Shaping a nanobody against an archaeal nucleotidyltransferase domain

A tyrosine on a helix is the landmark of this site on the target, a nucleotidyltransferase domain from Archaeoglobales. The binder is a nanobody, numbered sequentially along its chain and not by an antibody scheme. All structures and binding outcomes here come from computation, and none is a measurement.

Target sequence: MIYQPALSETKRAAIDEFVRELMKRYGERVKRVILFGSVARGDIHSESDIDVLIIGSLTLDDVIGISYPILLKYGELISPHIMSEEHYSMLKSRNSGFIKSVEREGIVLV

Starting nanobody: DVQLVESGGGLVQPGGSLRLSCAASESRIGLYQMAWYRQGPGEQRELVAVILPNGTPFYADSVKGRFTISRDNAKNMVYLLMSNLRPEDTAVYYCNRVLSRPWGQGTQVTVSS

Predicted starting complex, target first:
């Protein structure tokens, strides 16, 4: 269950279904899933995308096969950001502002 | 000034077909996910179909197998081919970028005997 009291019912349902389907189809290739951006900060508008970082060995095509049906079902767009564990570690060692932001503000979903 | 103009609606009998067109006045809609929405009488606007820049389509369950979204990026056009139309498909149809504003005037589709 996601703890973010500002989440709308449709955003909560979309995120829950996304994580469930992602882990069902590709669980062995997923290391971590982190909600970030405005949704993670609680600065949520009805038109806000749902930004997720996926650390694992997946392609964008793998993930859009889940996210676009969710858009059609709930009207909520999950915007996936995918990187390997190695790439994540490299960005962290270089003090990436993005990685710092995700680690400070993100909500771990997986 | 980007303007999306929907056309091709009309009155059609159940089981009939229509092709809707969406014309953009500016170039480069080829860079965006494009969508058809519809709003029936007394209903909220709902998403019907999405097409990605590379042509990959996605459909709402209510129209899957009957509607085909397509695009011609060189002509800055998006299309919705509607087949086996039913009275429940009666609505004003709108074209837009996914989750974007403002809306155009739309094109009326009426399915009736």
């Amino acid at each position: 269950m996601i703890y973010q009291p500002a989440l709308s019912e449709t955003k909560r349902a979309a995120i829950d279904e996304f994580v469930r389907e992602l882990m069902k189809r590709y669980g062995e290739r997923v290391k971590r899933v982190i909600l970030f951006g405005s949704v993670a900060r609680g600065d949520i508008h009805s038109e806000s995308d749902i930004d997720v970082l996926i650390i694992g060995s997946l392609t964008l095509d793998d993930v859009i096969g889940i996210s676009y049906p969710i858009l059609l079902k709930y009207g909520e767009l999950i915007s996936p950001h995918i990187m390997s564990e190695e790439h994540y570690s490299m960005l962290k060692s270089r003090n990436s502002g993005f990685i710092k932001s995700v680690e400070r503000e993100g909500i771990v979903l997986v | 000034d980007v303007q999306l103009v929907e056309s091709g609606g009309g009155l059609v009998q159940p089981g009939g077909s229509l092709r809707l067109s969406c014309a953009a006045s500016e170039s480069r809609i080829g860079l965006y996910q494009m969508a058809w929405y519809r709003q029936g009488p007394g209903e909220q606007r709902e998403l019907v179909a999405v097409i990605l820049p590379n042509g990959t389509p996605f459909y709402a369950d209510s129209v899957k197998g009957r509607f085909t979204i397509s695009r011609d990026n060189a002509k800055n056009m998006v299309y919705l081919l509607m087949s086996n139309l039913r009275p429940e498909d009666t609505a004003v149809y709108y074209c837009n970028r996914v989750l974007s504003r403002p809306w155009g005037q739309g094109t009326q589709v009426t399915v009736s005997s």

That tyrosine is the target's Y68. At the start, the binder's Q33 in CDR1 hydrogen-bonds to it, while V50, L52 and F58 in CDR2 pack against it. F58 also meets the target's P69 and L72, and the binder's framework L47 rests on the target's L71 and L72. Each trial mutates the baseline, the best design so far.

Trial 1. Does the binder mutation F to Y at position 58 outperform the baseline?

Result: No, it is predicted to underperform by far. F58 lies against the target's Y68, P69 and L72, and the variant has no reliable pose. The added hydroxyl may be hard to accommodate on this nonpolar patch.

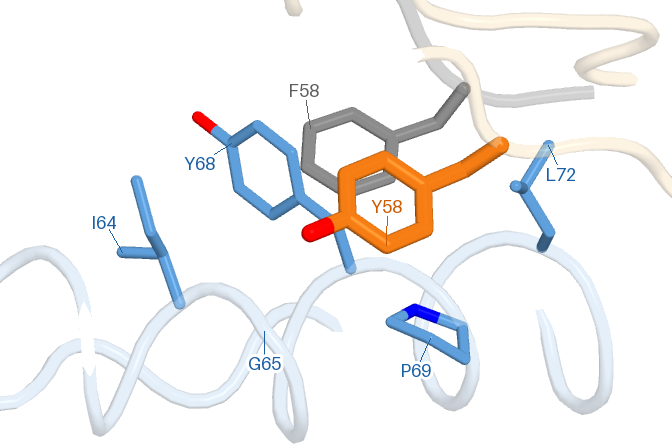
F to Y at position 58 near the target's Y68, P69 and L72, with the old side chain gray, the new one orange and target residues blue. In every panel, a dashed line is a polar contact in that particular model; the text goes by what most predictions agree on, which may be fewer bonds.

Trial 2. How does T to R at position 56, in CDR2, stack up against the baseline?

Result: Ahead in predicted binding, so R56 is kept. Threonine has no lasting target contact, whereas the longer arginine hydrogen-bonds to the backbone of the target's D61. The binder's F58 also gains the target's I64. These additions seem to outweigh the loss of Q33's hydrogen bond to Y68.

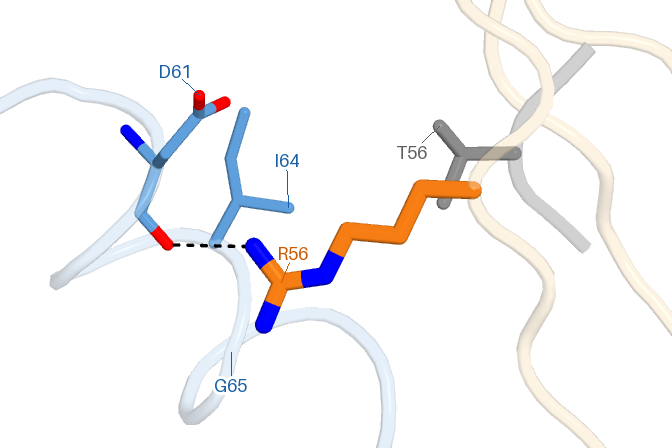
T to R at position 56 near the target's D61, I64 and G65.

Trial 3. Might L to K at position 99, in CDR3, be expected to bind more poorly?

Result: No, it should bind better, and K99 joins the baseline. Leucine packs against the target's L71 and L77. Lysine instead forms a salt bridge with the target's D49 and a hydrogen bond to the backbone of E47. A flexible, positive side chain plausibly suits this acidic loop.

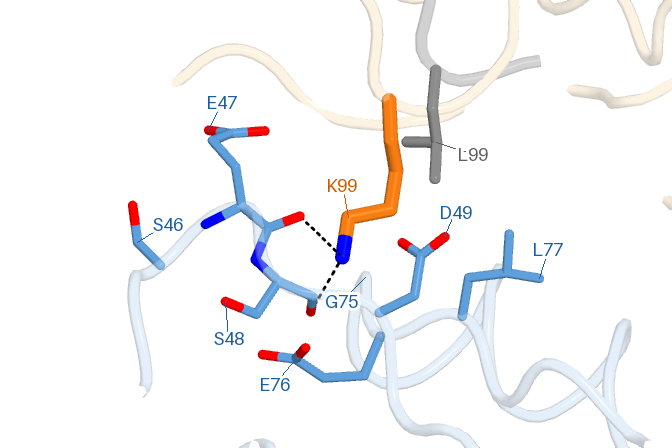
L to K at position 99 near the target's E47, D49 and L77.

Trial 4. Where does V to L at position 98, also in CDR3, land relative to the baseline?

Result: Above it in the prediction, so L98 is carried forward. Valine only grazes the target's L71 and L77. Leucine, one carbon larger, settles against Y68 and L71, probably filling nonpolar space that valine leaves open.

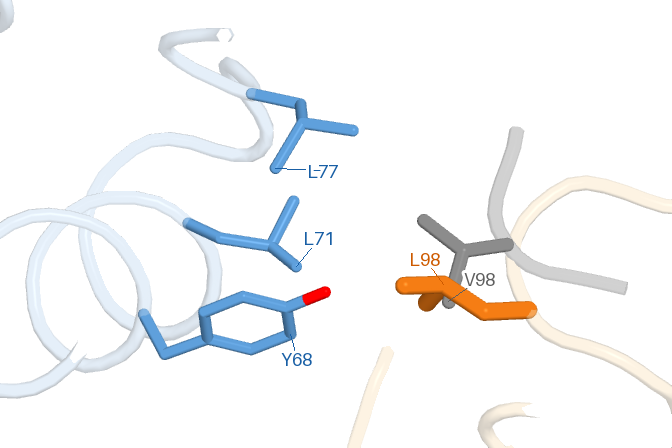
V to L at position 98 near the target's Y68, L71 and L77.

Trial 5. Do three CDR2 mutations together, V to S at position 50, R to K at position 56 and Y to I at position 59, beat the baseline?

Result: No, predicted binding is far weaker, and the pose is uncertain. In the baseline, V50 touches the target's Y68, R56 bonds to the D61 backbone and Y59 brushes L72. Polar serine or shorter lysine could weaken those contacts, but the effects cannot be separated.

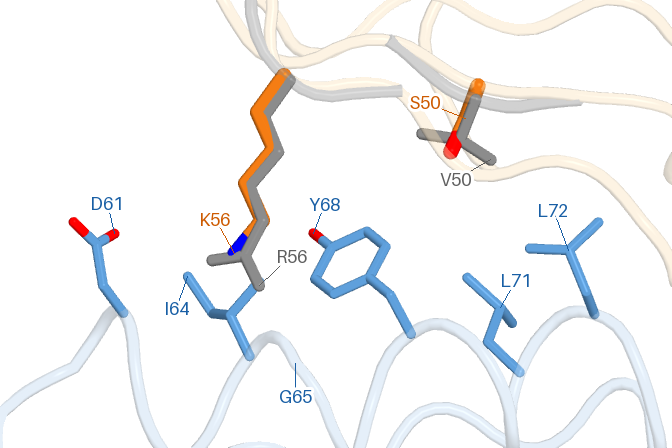
R to K at position 56 and V to S at position 50, laid onto the baseline pose near the target's D61 and Y68.

Trial 6. How does F to M at position 58 compare with the baseline?

Result: Far behind in the model, with no dependable pose. F58 now covers the target's I64, Y68 and P69. Methionine is also nonpolar, so the patch may need a flat, rigid ring as well.

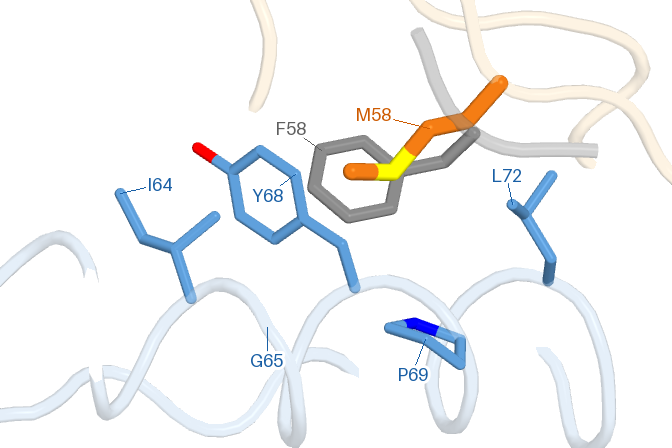
F to M at position 58 near the target's I64, Y68 and P69.

Trial 7. Might I to L at position 29 and Y to P at position 32, both in CDR1, together with L to M at position 52, weaken binding?

Result: No, better binding is expected, and all three are kept. Positions 29 and 32 have no stable target contact before or after, and M52 meets the target's I64 and Y68 just as leucine does. The binder's Q33 regains its hydrogen bond to Y68. Proline may steady the loop beside it, but no single mutation can be credited.

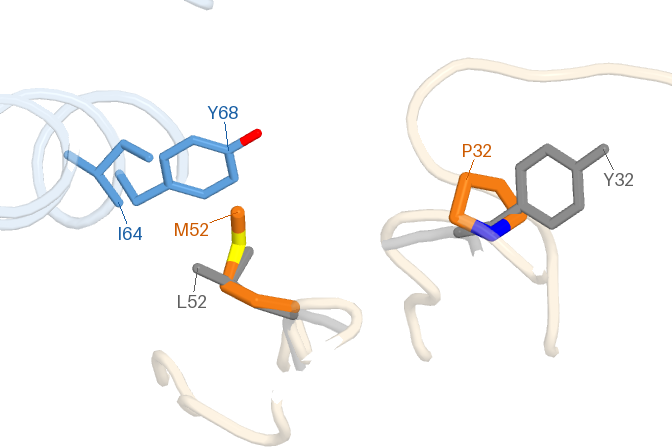
L to M at position 52 and Y to P at position 32, with the target's I64 and Y68.

Trial 8. Where does L to W at position 98 land?

Result: Far below the baseline in predicted binding. Tryptophan touches the target's L71 and L77 but gives up leucine's contact with Y68. Its binder neighbor K99, which lies against L77 in the baseline, loses that contact. With valine apparently too small, tryptophan looks too bulky.

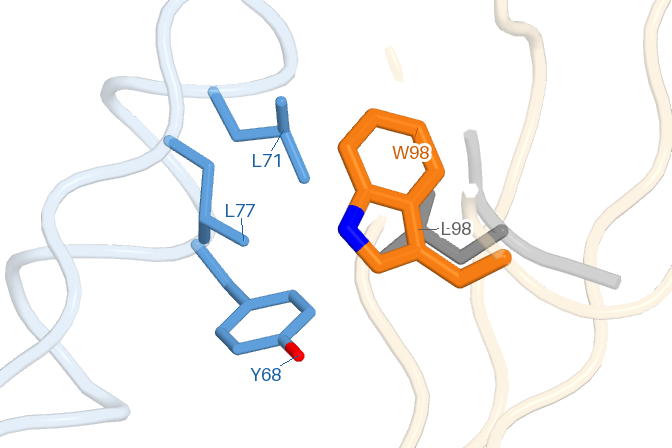
L to W at position 98 near the target's Y68, L71 and L77.

Trial 9. Does combining Q to M at position 33, V to L at position 50 and M to F at position 52 improve on the baseline?

Result: No, the model ranks it far lower and cannot place it with confidence. All three original residues contact the target's Y68. Methionine cannot replace glutamine's hydrogen bond, and the two larger side chains may crowd the ring, though their individual effects are unknown.

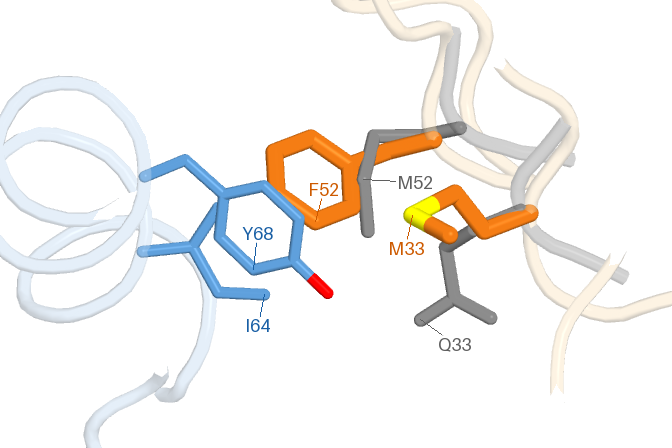
M to F at position 52 and Q to M at position 33, laid onto the baseline pose near the target's I64 and Y68.

Trial 10. How does a variant with V to L at position 50, Y to F at position 59 and R to G at position 101 stack up?

Result: Far behind in the prediction, without a trustworthy pose. The baseline's R101, in CDR3, forms a salt bridge with the target's E47, which glycine cannot do. Changes to V50's packing on Y68 or Y59's light touch on L72 could also contribute.

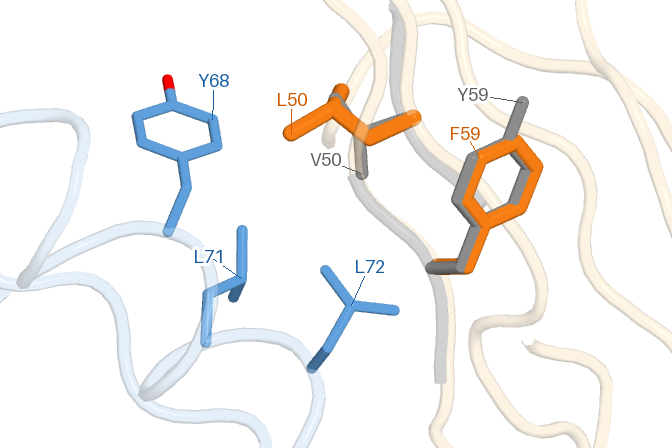
V to L at position 50 and Y to F at position 59, laid onto the baseline pose near the target's Y68, L71 and L72.

Trial 11. Might F to Y at position 58, tried on the present baseline, bind more poorly?

Result: Yes, far poorer binding is expected. Tyrosine keeps phenylalanine's contacts with the target's I64, Y68 and P69, but the binder's R56 loses its bond to the D61 backbone. The hydroxyl may disturb its surroundings even when the ring finds its place.

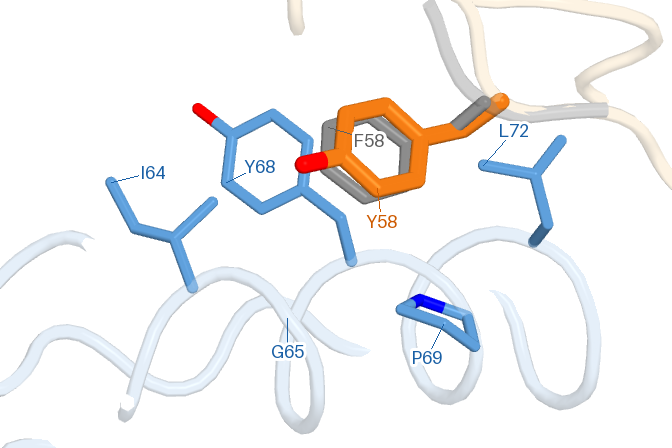
F to Y at position 58 near the target's I64, Y68 and P69.

Trial 12. Where does R to L at position 56 land?

Result: Below the baseline in the model. Leucine has no side-chain donor for the target's D61 backbone and makes no consistent contact. The binder's V50 and F58 pick up the target's L72, which apparently does not compensate.

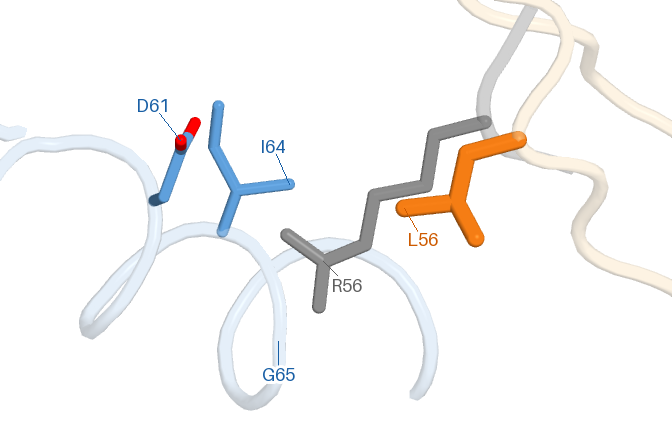
R to L at position 56 near the target's D61, I64 and G65.

Trial 13. Does F to W at position 58 outperform the baseline?

Result: No, it is predicted to do far worse, and no clear pose emerges. Tryptophan is flat and aromatic, but its double ring may not fit where phenylalanine meets the target's I64, Y68 and P69.

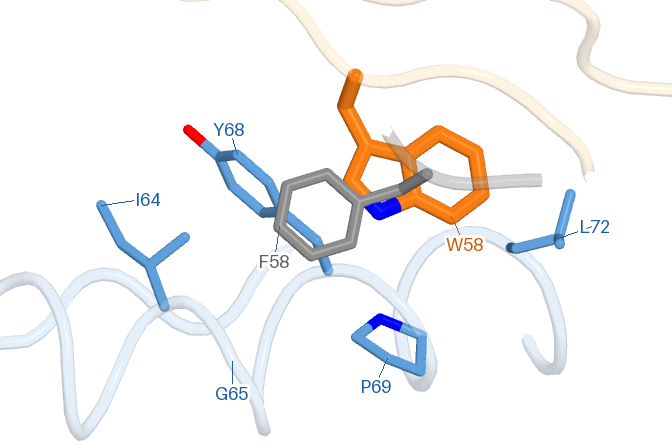
F to W at position 58 near the target's I64, Y68 and P69.

Trial 14. How does F to H at position 58 measure up?

Result: Far behind the baseline in computed binding, again with an uncertain pose. Histidine's smaller, polar ring is probably a poor substitute against the target's I64, Y68 and P69.

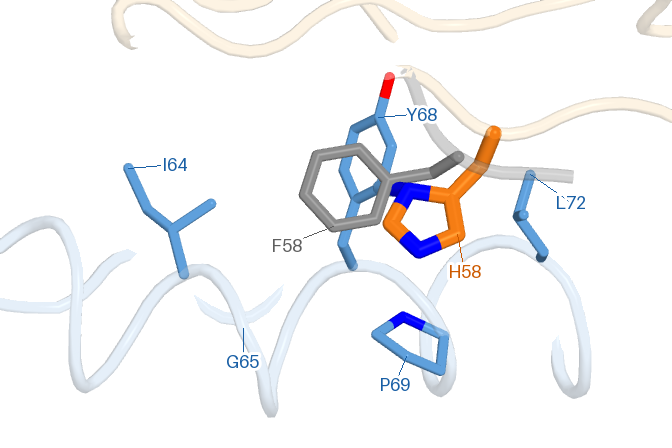
F to H at position 58 near the target's I64, Y68 and P69.

Trial 15. Might Q to R at position 33 bind more poorly?

Result: Yes, the expected drop is large. Arginine hydrogen-bonds to the target's Y68 as glutamine does, but the pose shifts and the binder's M52 loses the target's I64. The longer donor may keep its bond at the expense of the surrounding fit.

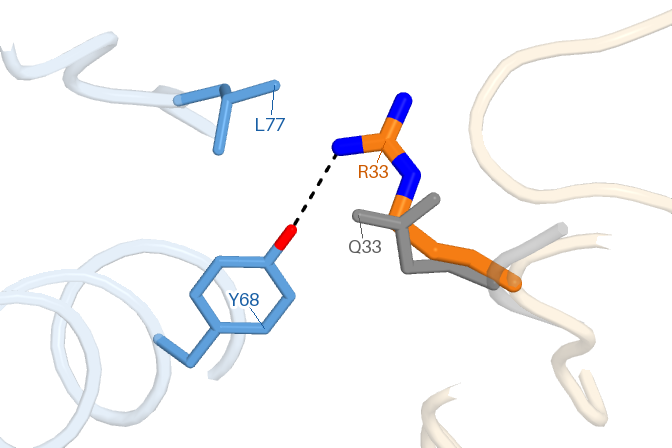
Q to R at position 33 with the target's Y68 and L77.

Trial 16. Where does R to S at position 56 land?

Result: Far below the baseline in predicted binding. Serine is probably too short to reach the target's D61 backbone, and it holds no other contact, although the binder's V50 gains the target's L72. The contacts do not clearly explain why serine costs more than leucine.

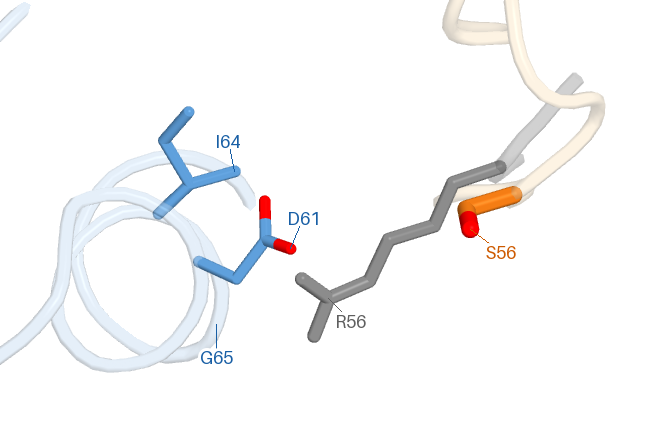
R to S at position 56 near the target's D61, I64 and G65.

Trial 17. Do F to L at position 58, Y to H at position 59 and R to G at position 101 together outperform the baseline?

Result: No, predicted binding is far poorer, with no convincing pose. The variant removes the ring covering the target's I64, Y68 and P69, alters a marginal contact with L72 and forfeits the salt bridge to E47. The loss cannot be assigned to one mutation.

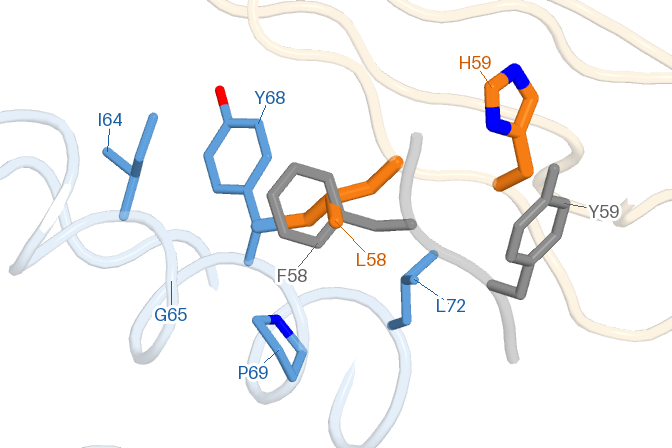
F to L at position 58 and Y to H at position 59 near the target's I64, Y68, P69 and L72.

The best design is the baseline from trial 7, carrying L29, P32, M52, R56, L98 and K99. It is predicted to bind far better than the start, with a confidently modelled interface.

Final nanobody: DVQLVESGGGLVQPGGSLRLSCAASESRLGLPQMAWYRQGPGEQRELVAVIMPNGRPFYADSVKGRFTISRDNAKNMVYLLMSNLRPEDTAVYYCNRLKSRPWGQGTQVTVSS

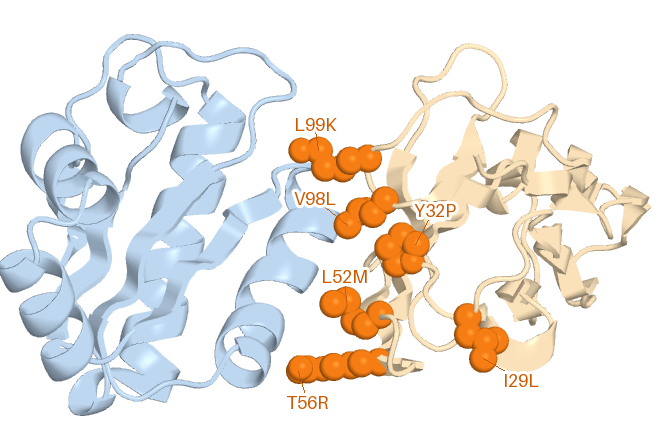
The final complex, with the target pale blue, the binder pale orange and side chains that differ from the start as orange spheres.

For this target, the predictions favor a closely fitted nonpolar core around its Y68. The binder's F58 covers the target's I64, Y68 and P69, and leucine at 98 meets Y68 and L71. The binder's V50, M52 and L47 complete the packing, with Q33 hydrogen-bonding to Y68, though the first three are never tested alone.

At the edges, the predictions favor long, positive side chains: the binder's R56 for the target's D61 backbone, and K99 for D49, with K99 also resting on L77. The binder's R101 pairs with the target's E47, but its separate worth is untested. They argue against tyrosine, methionine, tryptophan or histidine at binder position 58, tryptophan at 98, arginine at 33, and shorter, uncharged residues at 56.